Improving a minibinder against a pyridoxamine 5'-phosphate oxidase N-terminal domain-containing protein

The target, from the Microgenomates group: MIKITDQQKRLIEEKAIALATADLNSTPNVVGVACCKVVDDNKILITDNYMNKTRKNLLENKKIAIAVWSRDEKEGYQFKGMAEYLKSGEWKKMVDSDPDNEGLSHKAAVLITVEEIWDLVSPKLLAAK

The 78-residue starting binder: SKARVARQLRKIKAIVDGQPDQAQPALRLIKKYFGKEVDLAKYGVTDDELKNPNLTDAQKKVLAVKAAGAIRAVDALN

Co-folded model of the target and the binder:
Amino acid sequence: MIKITDQQKRLIEEKAIALATADLNSTPNVVGVACCKVVDDNKILITDNYMNKTRKNLLENKKIAIAVWSRDEKEGYQFKGMAEYLKSGEWKKMVDSDPDNEGLSHKAAVLITVEEIWDLVSPKLLAAK
Amino acid sequence: SKARVARQLRKIKAIVDGQPDQAQPALRLIKKYFGKEVDLAKYGVTDDELKNPNLTDAQKKVLAVKAAGAIRAVDALN
């Protein structure tokens, strides 16, 4: 069972993260994301406020990776998993009511189920489903 | 709360230079939650820039520099 640690959650919620997606031809895309929160032991919630190529990729390819790091704390983590792009339902309602999305479009909730967690500083697998 | 908004602004600051779409929303948050403490006019931000829904890419890049400065001012508050 995957469990995102409190230390990993703190980093995800305090730092901008890098979100990687790809199309079905394996052409990658990477963007920075500021609206990213841990919402369950194995789930990360991102809001689509500004996505373009990322949204296009997620509509056809659910595979994602996230990297987050802190230079000052000398830590970094990578999360791999599967995303759902949700335009309605409870997760959409959650991003709609999130005060961090005030005044933004919150077009969809991107719900990520984490399948692997890696340490980036000392590259190794920390958790897998 | 002001603490939550300040944290969100720090996250935006980390990416706004490379993703300038984030600039106008960040400045609107500063005006709403820190408008008494931070004078956006001192950073060259006009009300028209804050209200214009059709900023060009060049205008967004200029605004991103202003946003980074204004966020640093918010971050300096305790």

The site includes the target's acidic Glu13, Glu14, Asp100 and Glu102, the stretch from Gly32 to Ala34, and loop side chains Tyr50 and Leu104. The binder meets it mainly with two helices. All structures and changes in binding described here are computational predictions, not observations.

Step 1. What happens with glutamate in place of Arg4 and alanine in place of both Gln8 and Lys11, all in the binder's first helix?

Result: The variant underperforms the start in silico by a wide margin, with no reliable bound structure. Arg4 had formed a salt bridge with target Asp100, Gln8 had rested against that aspartate, and Lys11 had hydrogen-bonded to the backbone of target Glu13 and Ala34. Glutamate probably repels Asp100, and alanine offers no side-chain hydrogen bonds, but the effects cannot be separated.

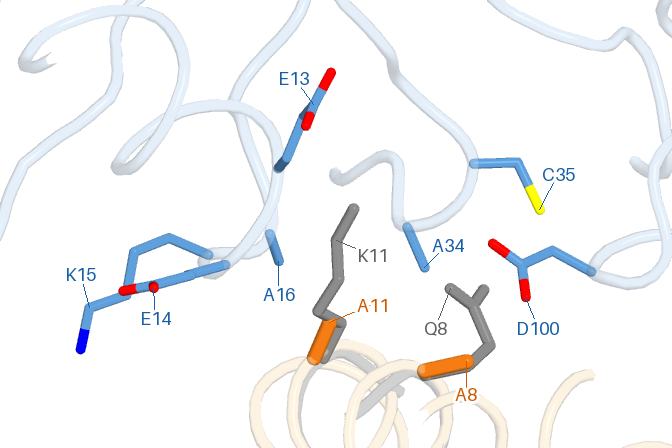
Alanines in place of Gln8 and Lys11, overlaid on the earlier pose near target Glu13, Ala34 and Asp100, with old side chains gray, new ones orange and target residues blue. Throughout, dashed lines are the polar contacts of just the one model drawn; the text counts only contacts that most of the models share.

Step 2. What does serine in place of Asp17, in the binder's first helix, do?

Result: It outperforms the start in silico and is carried forward. Neither residue holds a steady target contact, although binder Gln8 gains a hydrogen bond to the backbone of target Ala34. The benefit seems indirect, perhaps from removing a negative charge from a binder facing an acidic site.

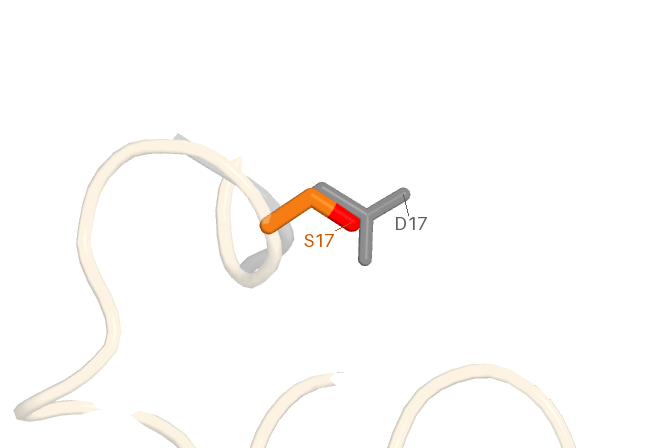
Serine in place of Asp17, with no target residue near enough to draw.

Step 3. How does the binder fare with methionine in place of Gln22, in its second helix, and proline in place of Leu55, in a loop?

Result: The pair outperforms the best design so far in silico, and both edits stay. Glutamine touched only target Tyr50, whereas methionine also reaches Leu104, a plausible fit for a hydrophobic side chain. Position 55 remains off the interface. Binder Gln8 gains a hydrogen bond to the target's Asp100 backbone, and binder Ile15 and Leu29 add packing, while Gln19 lets go of target Gly32. Neither edit can take sole credit.

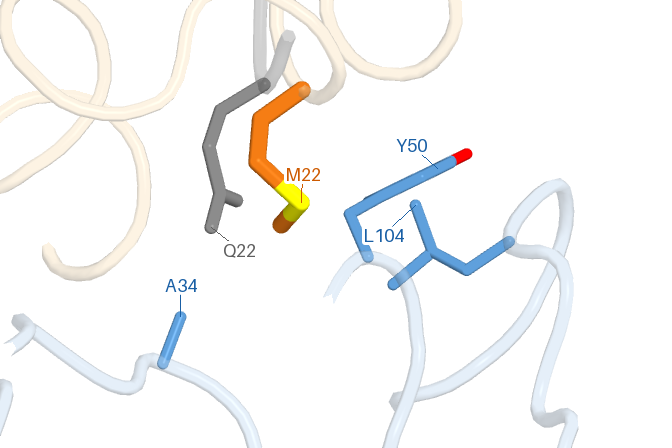
Methionine in place of Gln22, with target Ala34, Tyr50 and Leu104.

Step 4. What follows from valine in place of the binder's Ile12, arginine in place of Asp21 and histidine in place of Lys32?

Result: In silico, this variant badly underperforms the best design so far. Valine, like isoleucine, only grazes target Ala34, and arginine adds a hydrogen bond to the target's Tyr50 backbone. However, the shorter, mostly neutral histidine loses lysine's salt bridge with target Glu102, and binder Met22 slips off target Leu104. These losses may outweigh the new bond.

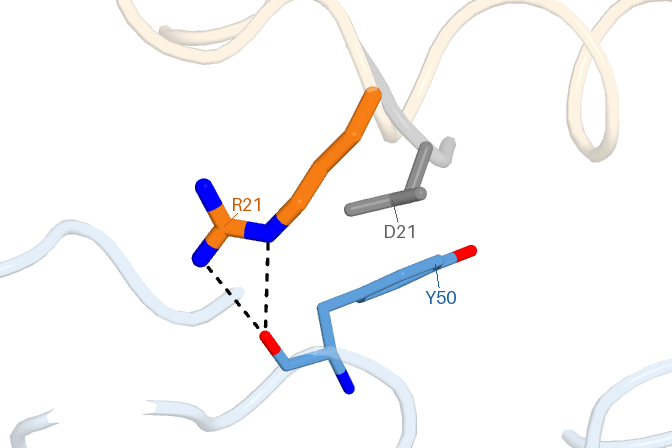
Arginine in place of Asp21, beside target Tyr50.

Step 5. Does glutamate in place of Lys51, in the binder's third helix, matter?

Result: The variant roughly matches the best design so far in silico and is not kept. Neither side chain steadily touches the target, which probably explains why reversing the charge matters so little.

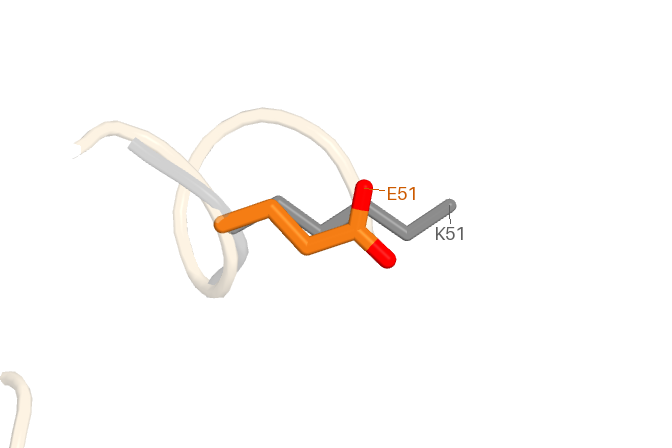
Glutamate in place of Lys51, with no target residue within drawing range.

Step 6. What about aspartate in place of the binder's Lys11 and histidine in place of its Tyr33?

Result: Together they underperform severely in silico, leaving no dependable pose. Lysine had reached the backbone of target Glu13 and Ala34, and tyrosine had hydrogen-bonded to target Glu102. Aspartate brings a short, negative side chain to an acidic neighbourhood, while histidine may not reach as far as tyrosine.

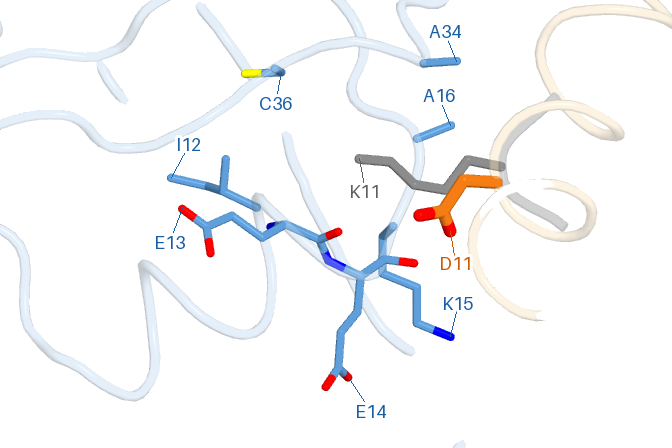
Aspartate in place of Lys11, overlaid on the earlier pose near target Glu13, Glu14 and Ala34.

Step 7. How does tyrosine in place of both Lys11 and Ile15 affect the binder?

Result: The variant greatly underperforms the best design so far in silico, and its placement is uncertain. Besides the bonds made by Lys11, the edits disturb Ile15, which had lain against target Gly32, Val33 and Ala34. Two bulky rings may be hard to accommodate so near the target's backbone.

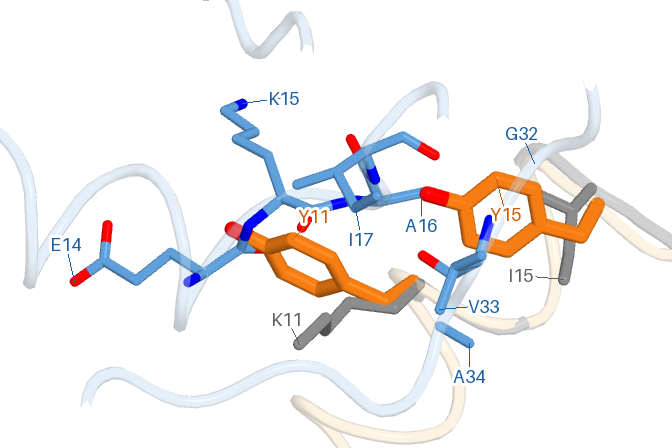
Tyrosines in place of Lys11 and Ile15, overlaid on the earlier pose near target Glu14, Gly32, Val33 and Ala34.

Step 8. What comes of tryptophan in place of the binder's Lys11, valine in place of Met22 and leucine in place of Pro25?

Result: This combination underperforms heavily in silico and yields no trustworthy complex. Tryptophan lacks lysine's charge and flexibility, and valine is probably too short to span target Tyr50 and Leu104 as methionine did. Pro25 had also touched Leu104, so both helices have altered contact residues.

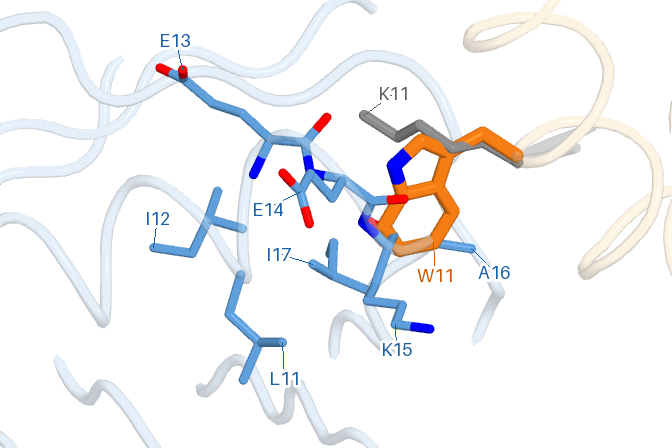
Tryptophan in place of Lys11, overlaid on the earlier pose near target residues Leu11 through Ile17.

Step 9. What happens with phenylalanine in place of the binder's Arg7, histidine in place of Gln8 and tyrosine in place of Leu29?

Result: The three underperform in silico by a large margin, with no convincing docked structure. In the best design so far, Arg7 pairs with target Asp100, Gln8 bonds to the backbone of target Ala34 and Asp100, and Leu29 lies against target Glu102. Rigid rings may reproduce these contacts poorly, and phenylalanine cannot form a salt bridge.

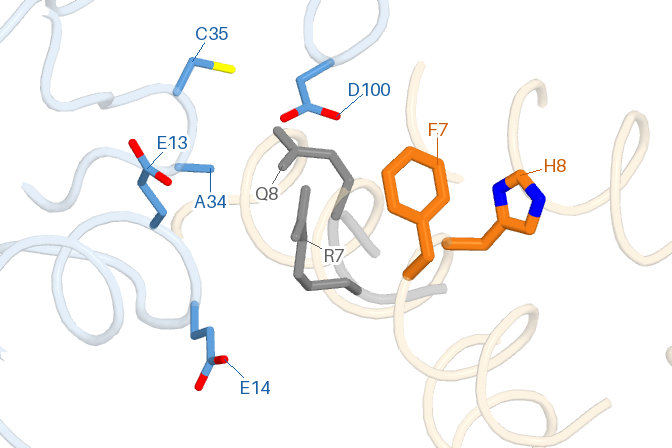
Phenylalanine in place of Arg7 and histidine in place of Gln8, overlaid on the earlier pose near target Glu14, Ala34 and Asp100.

Step 10. How does the binder respond to phenylalanine in place of Met22, valine in place of Ile30 and glutamate in place of Lys51?

Result: It outperforms the best design so far in silico, and all three edits are carried forward. Phenylalanine keeps methionine's contacts with target Tyr50 and Leu104 and adds Asn49, while binder Gln19 regains its bond to the target's Gly32 backbone. Positions 30 and 51 make no steady contact, and Glu51 alone changed little. The broad ring is the likeliest contributor, though Val30 could help indirectly.

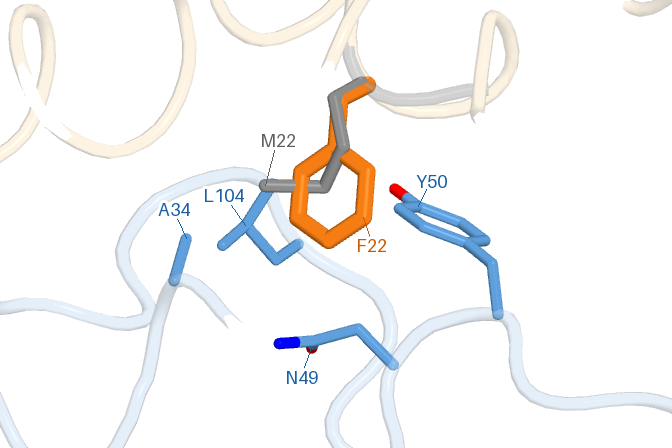
Phenylalanine in place of Met22, with target Asn49, Tyr50 and Leu104.

Step 11. What is the effect of glutamine in place of the binder's Lys11 on its own?

Result: This single edit underperforms the best design so far by a wide margin in silico. Glutamine keeps the hydrogen bond to the target's Glu13 backbone but loses the one to Ala34, along with packing against Glu13, Glu14 and Lys15. Binder Gln8 and Ile15 also lose their hold on Ala34. Lysine's reach and positive charge both appear valuable, consistent with every earlier replacement here.

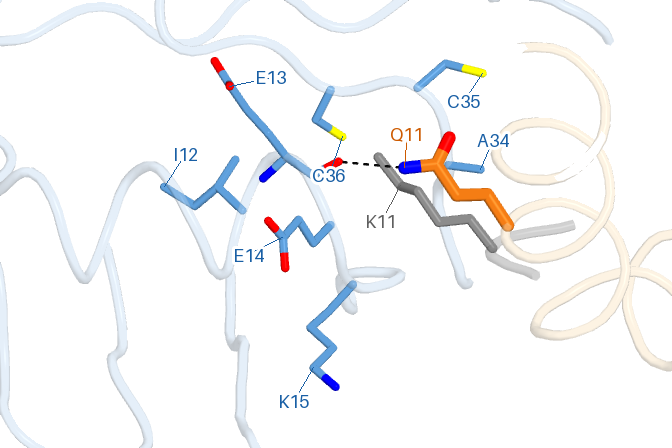
Glutamine in place of Lys11, among target Glu13, Glu14, Lys15 and Ala34.

Step 12. What about arginine in place of the binder's Ile12, tyrosine in place of Phe22 and lysine in place of Tyr33?

Result: In silico, the variant underperforms the best design so far. Arginine adds hydrogen bonds to the backbone of target Asp100 and Glu102, where isoleucine had only brushed Ala34. Yet Tyr22 loses target Asn49, Lys33 scarcely reaches Glu102, and binder Gln8 loses its bond to Asp100. The new contacts apparently fail to make up for those displaced.

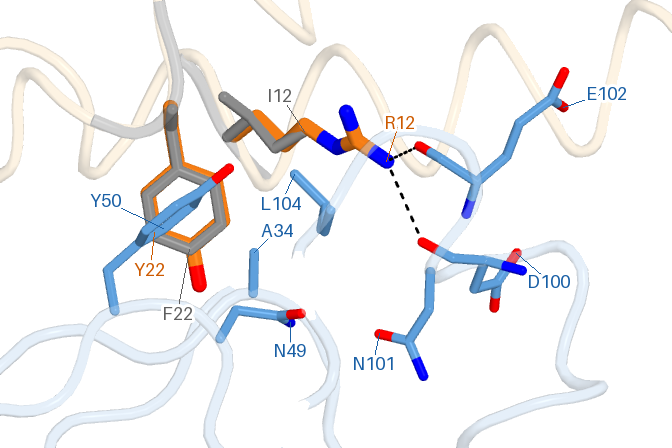
Arginine in place of Ile12 and tyrosine in place of Phe22, with target Tyr50, Asp100, Glu102 and Leu104.

Step 13. What follows from methionine in place of the binder's Phe22, aspartate in place of Pro25 and histidine in place of Lys32?

Result: The set underperforms sharply in silico. Methionine retains only target Tyr50, and histidine loses the salt bridge to target Glu102, as in step 4. Aspartate gains a hydrogen bond to Tyr50 and touches target Gly103, but placing a charge against Leu104 may be costly.

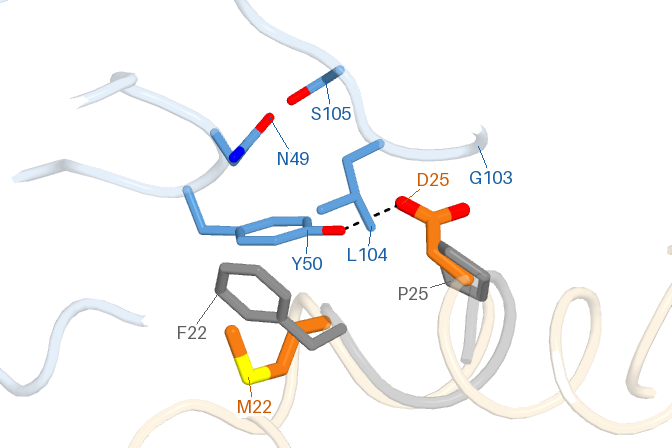
Methionine in place of Phe22 and aspartate in place of Pro25, with target Tyr50, Gly103 and Leu104.

Step 14. How do asparagine in place of the binder's Arg7 and leucine in place of Asp21 fare?

Result: They underperform the best design so far in silico. Arg7, which now rests against target Glu14, gives way to a shorter side chain that only skims Glu13 and Glu14. Leucine touches target Tyr50 as aspartate did, so the visible loss is at position 7, though either edit could contribute.

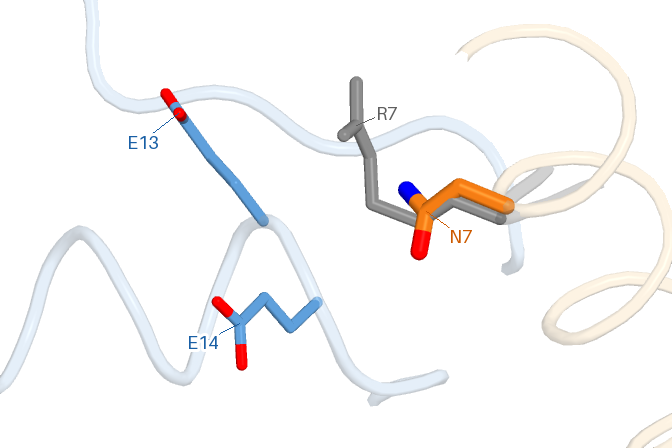
Asparagine in place of Arg7, near target Glu13 and Glu14.

Step 15. What does tyrosine in place of the binder's Arg7 do alone?

Result: It underperforms in silico. Tyrosine gives up the contact with target Glu14 and finds no steady replacement. Together with the asparagine and phenylalanine variants, this suggests that a long, positive side chain suits this acidic edge.

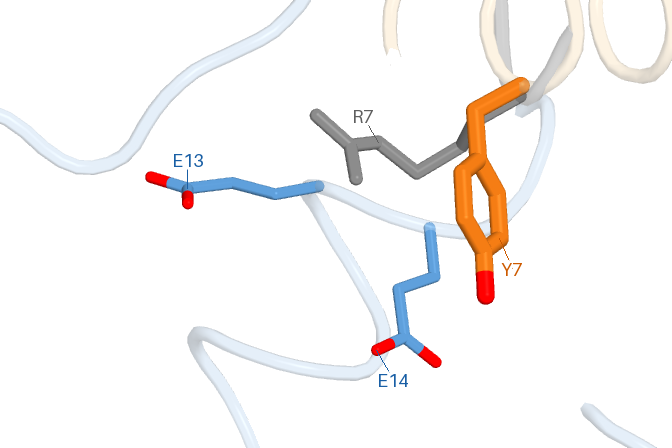
Tyrosine in place of Arg7, near target Glu13 and Glu14.

Step 16. What happens with isoleucine in place of the binder's Gln8, leucine in place of Phe22 and lysine in place of Leu29?

Result: The variant greatly underperforms in silico, and no credible pose emerges. Isoleucine cannot make glutamine's hydrogen bonds to target Ala34 and Asp100, and leucine offers target Tyr50 and Leu104 less surface. Whatever lysine might gain near target Glu102 is not enough.

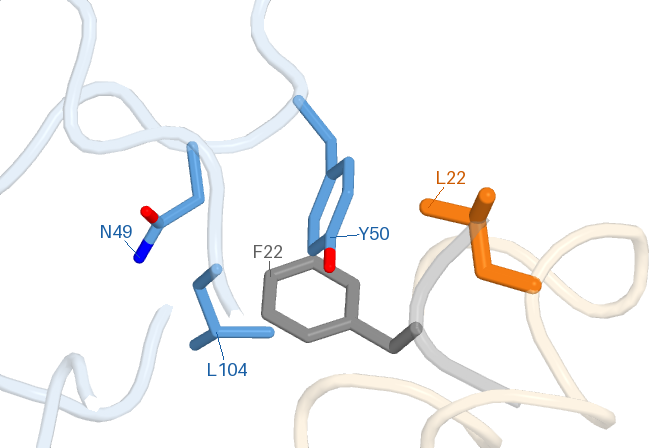
Leucine in place of Phe22, with target Asn49, Tyr50 and Leu104.

Step 17. What comes of valine in place of the binder's Arg4, glutamine in place of Ile15 and tyrosine in place of Phe22?

Result: In silico it underperforms the best design so far by a long way, without a settled binding position. Valine cannot supply arginine's salt bridge to target Asp100 or its bond to the Pro99 backbone. Glutamine makes a hydrophobic contact with target Gly32 and Ala34 polar, and tyrosine adds a hydroxyl beside target Tyr50. Their shares are unresolved.

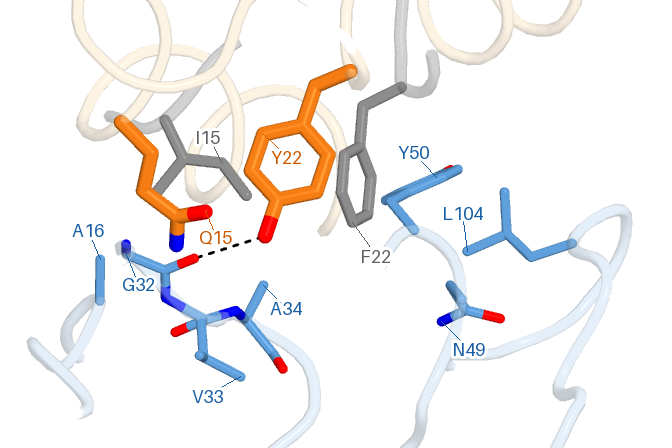
Glutamine in place of Ile15 and tyrosine in place of Phe22, with target Gly32, Ala34, Tyr50 and Leu104.

Step 18. How does the binder fare with tyrosine in place of Arg4, asparagine in place of Gln8 and tyrosine in place of Ile15?

Result: It underperforms severely in silico and cannot be placed reliably. Tyr4 removes the charge that paired with target Asp100. Asparagine keeps glutamine's amide but may be too short to bridge target Ala34 and Asp100, and Tyr15 may crowd target Gly32.

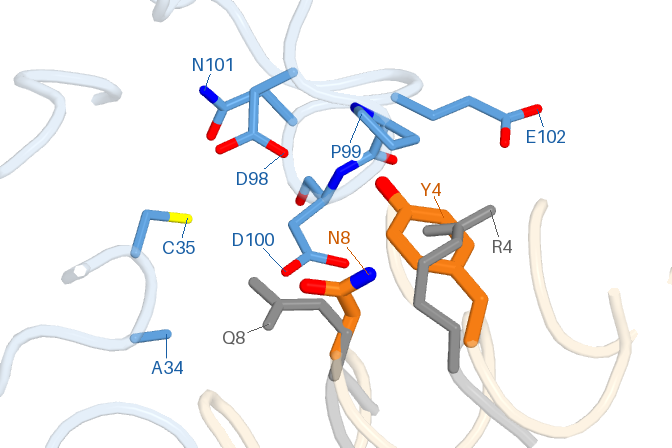
Tyrosine in place of Arg4 and asparagine in place of Gln8, overlaid on the earlier pose near target Ala34, Pro99 and Asp100.

The best design overall comes from step 10 and carries Ser17, Phe22, Val30, Glu51 and Pro55. It far outperforms the start in silico, with a confidently predicted interface.

Its sequence: SKARVARQLRKIKAIVSGQPDFAQPALRLVKKYFGKEVDLAKYGVTDDELENPNPTDAQKKVLAVKAAGAIRAVDALN

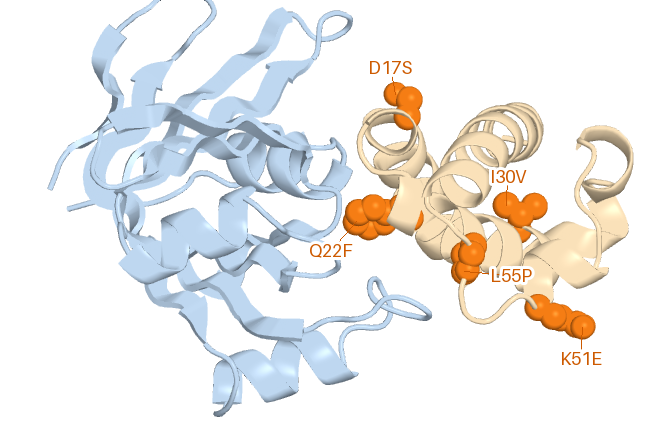
The final complex, with the target pale blue, the binder pale orange and side chains that differ from the start as orange spheres.

The predictions favor long, positive and hydrogen-bonding side chains on the binder's first helix: Lys11 reaching the backbone of target Glu13 and Ala34, Arg7 beside Glu14, Arg4 paired with Asp100, and Gln8 bridging Ala34 and Asp100. Single edits support Lys11 most strongly, followed by Arg7; evidence for the other contact positions comes from combined edits.

They also favor hydrophobic binder residues in the middle, with Ile15 against target Gly32 and Ala34, Phe22 across Asn49, Tyr50 and Leu104, and Pro25 against Leu104. Target Glu102 is best served by binder Lys32 and Tyr33 as polar partners, with Leu29 alongside. Away from the interface, serine is preferred to aspartate at position 17.

The changes to avoid, by these predictions, are removing the positive charges facing the target's acids, shortening side chains that reach its backbone, putting bulky rings into the first helix's contact positions, and trading established contacts for a new hydrogen bond.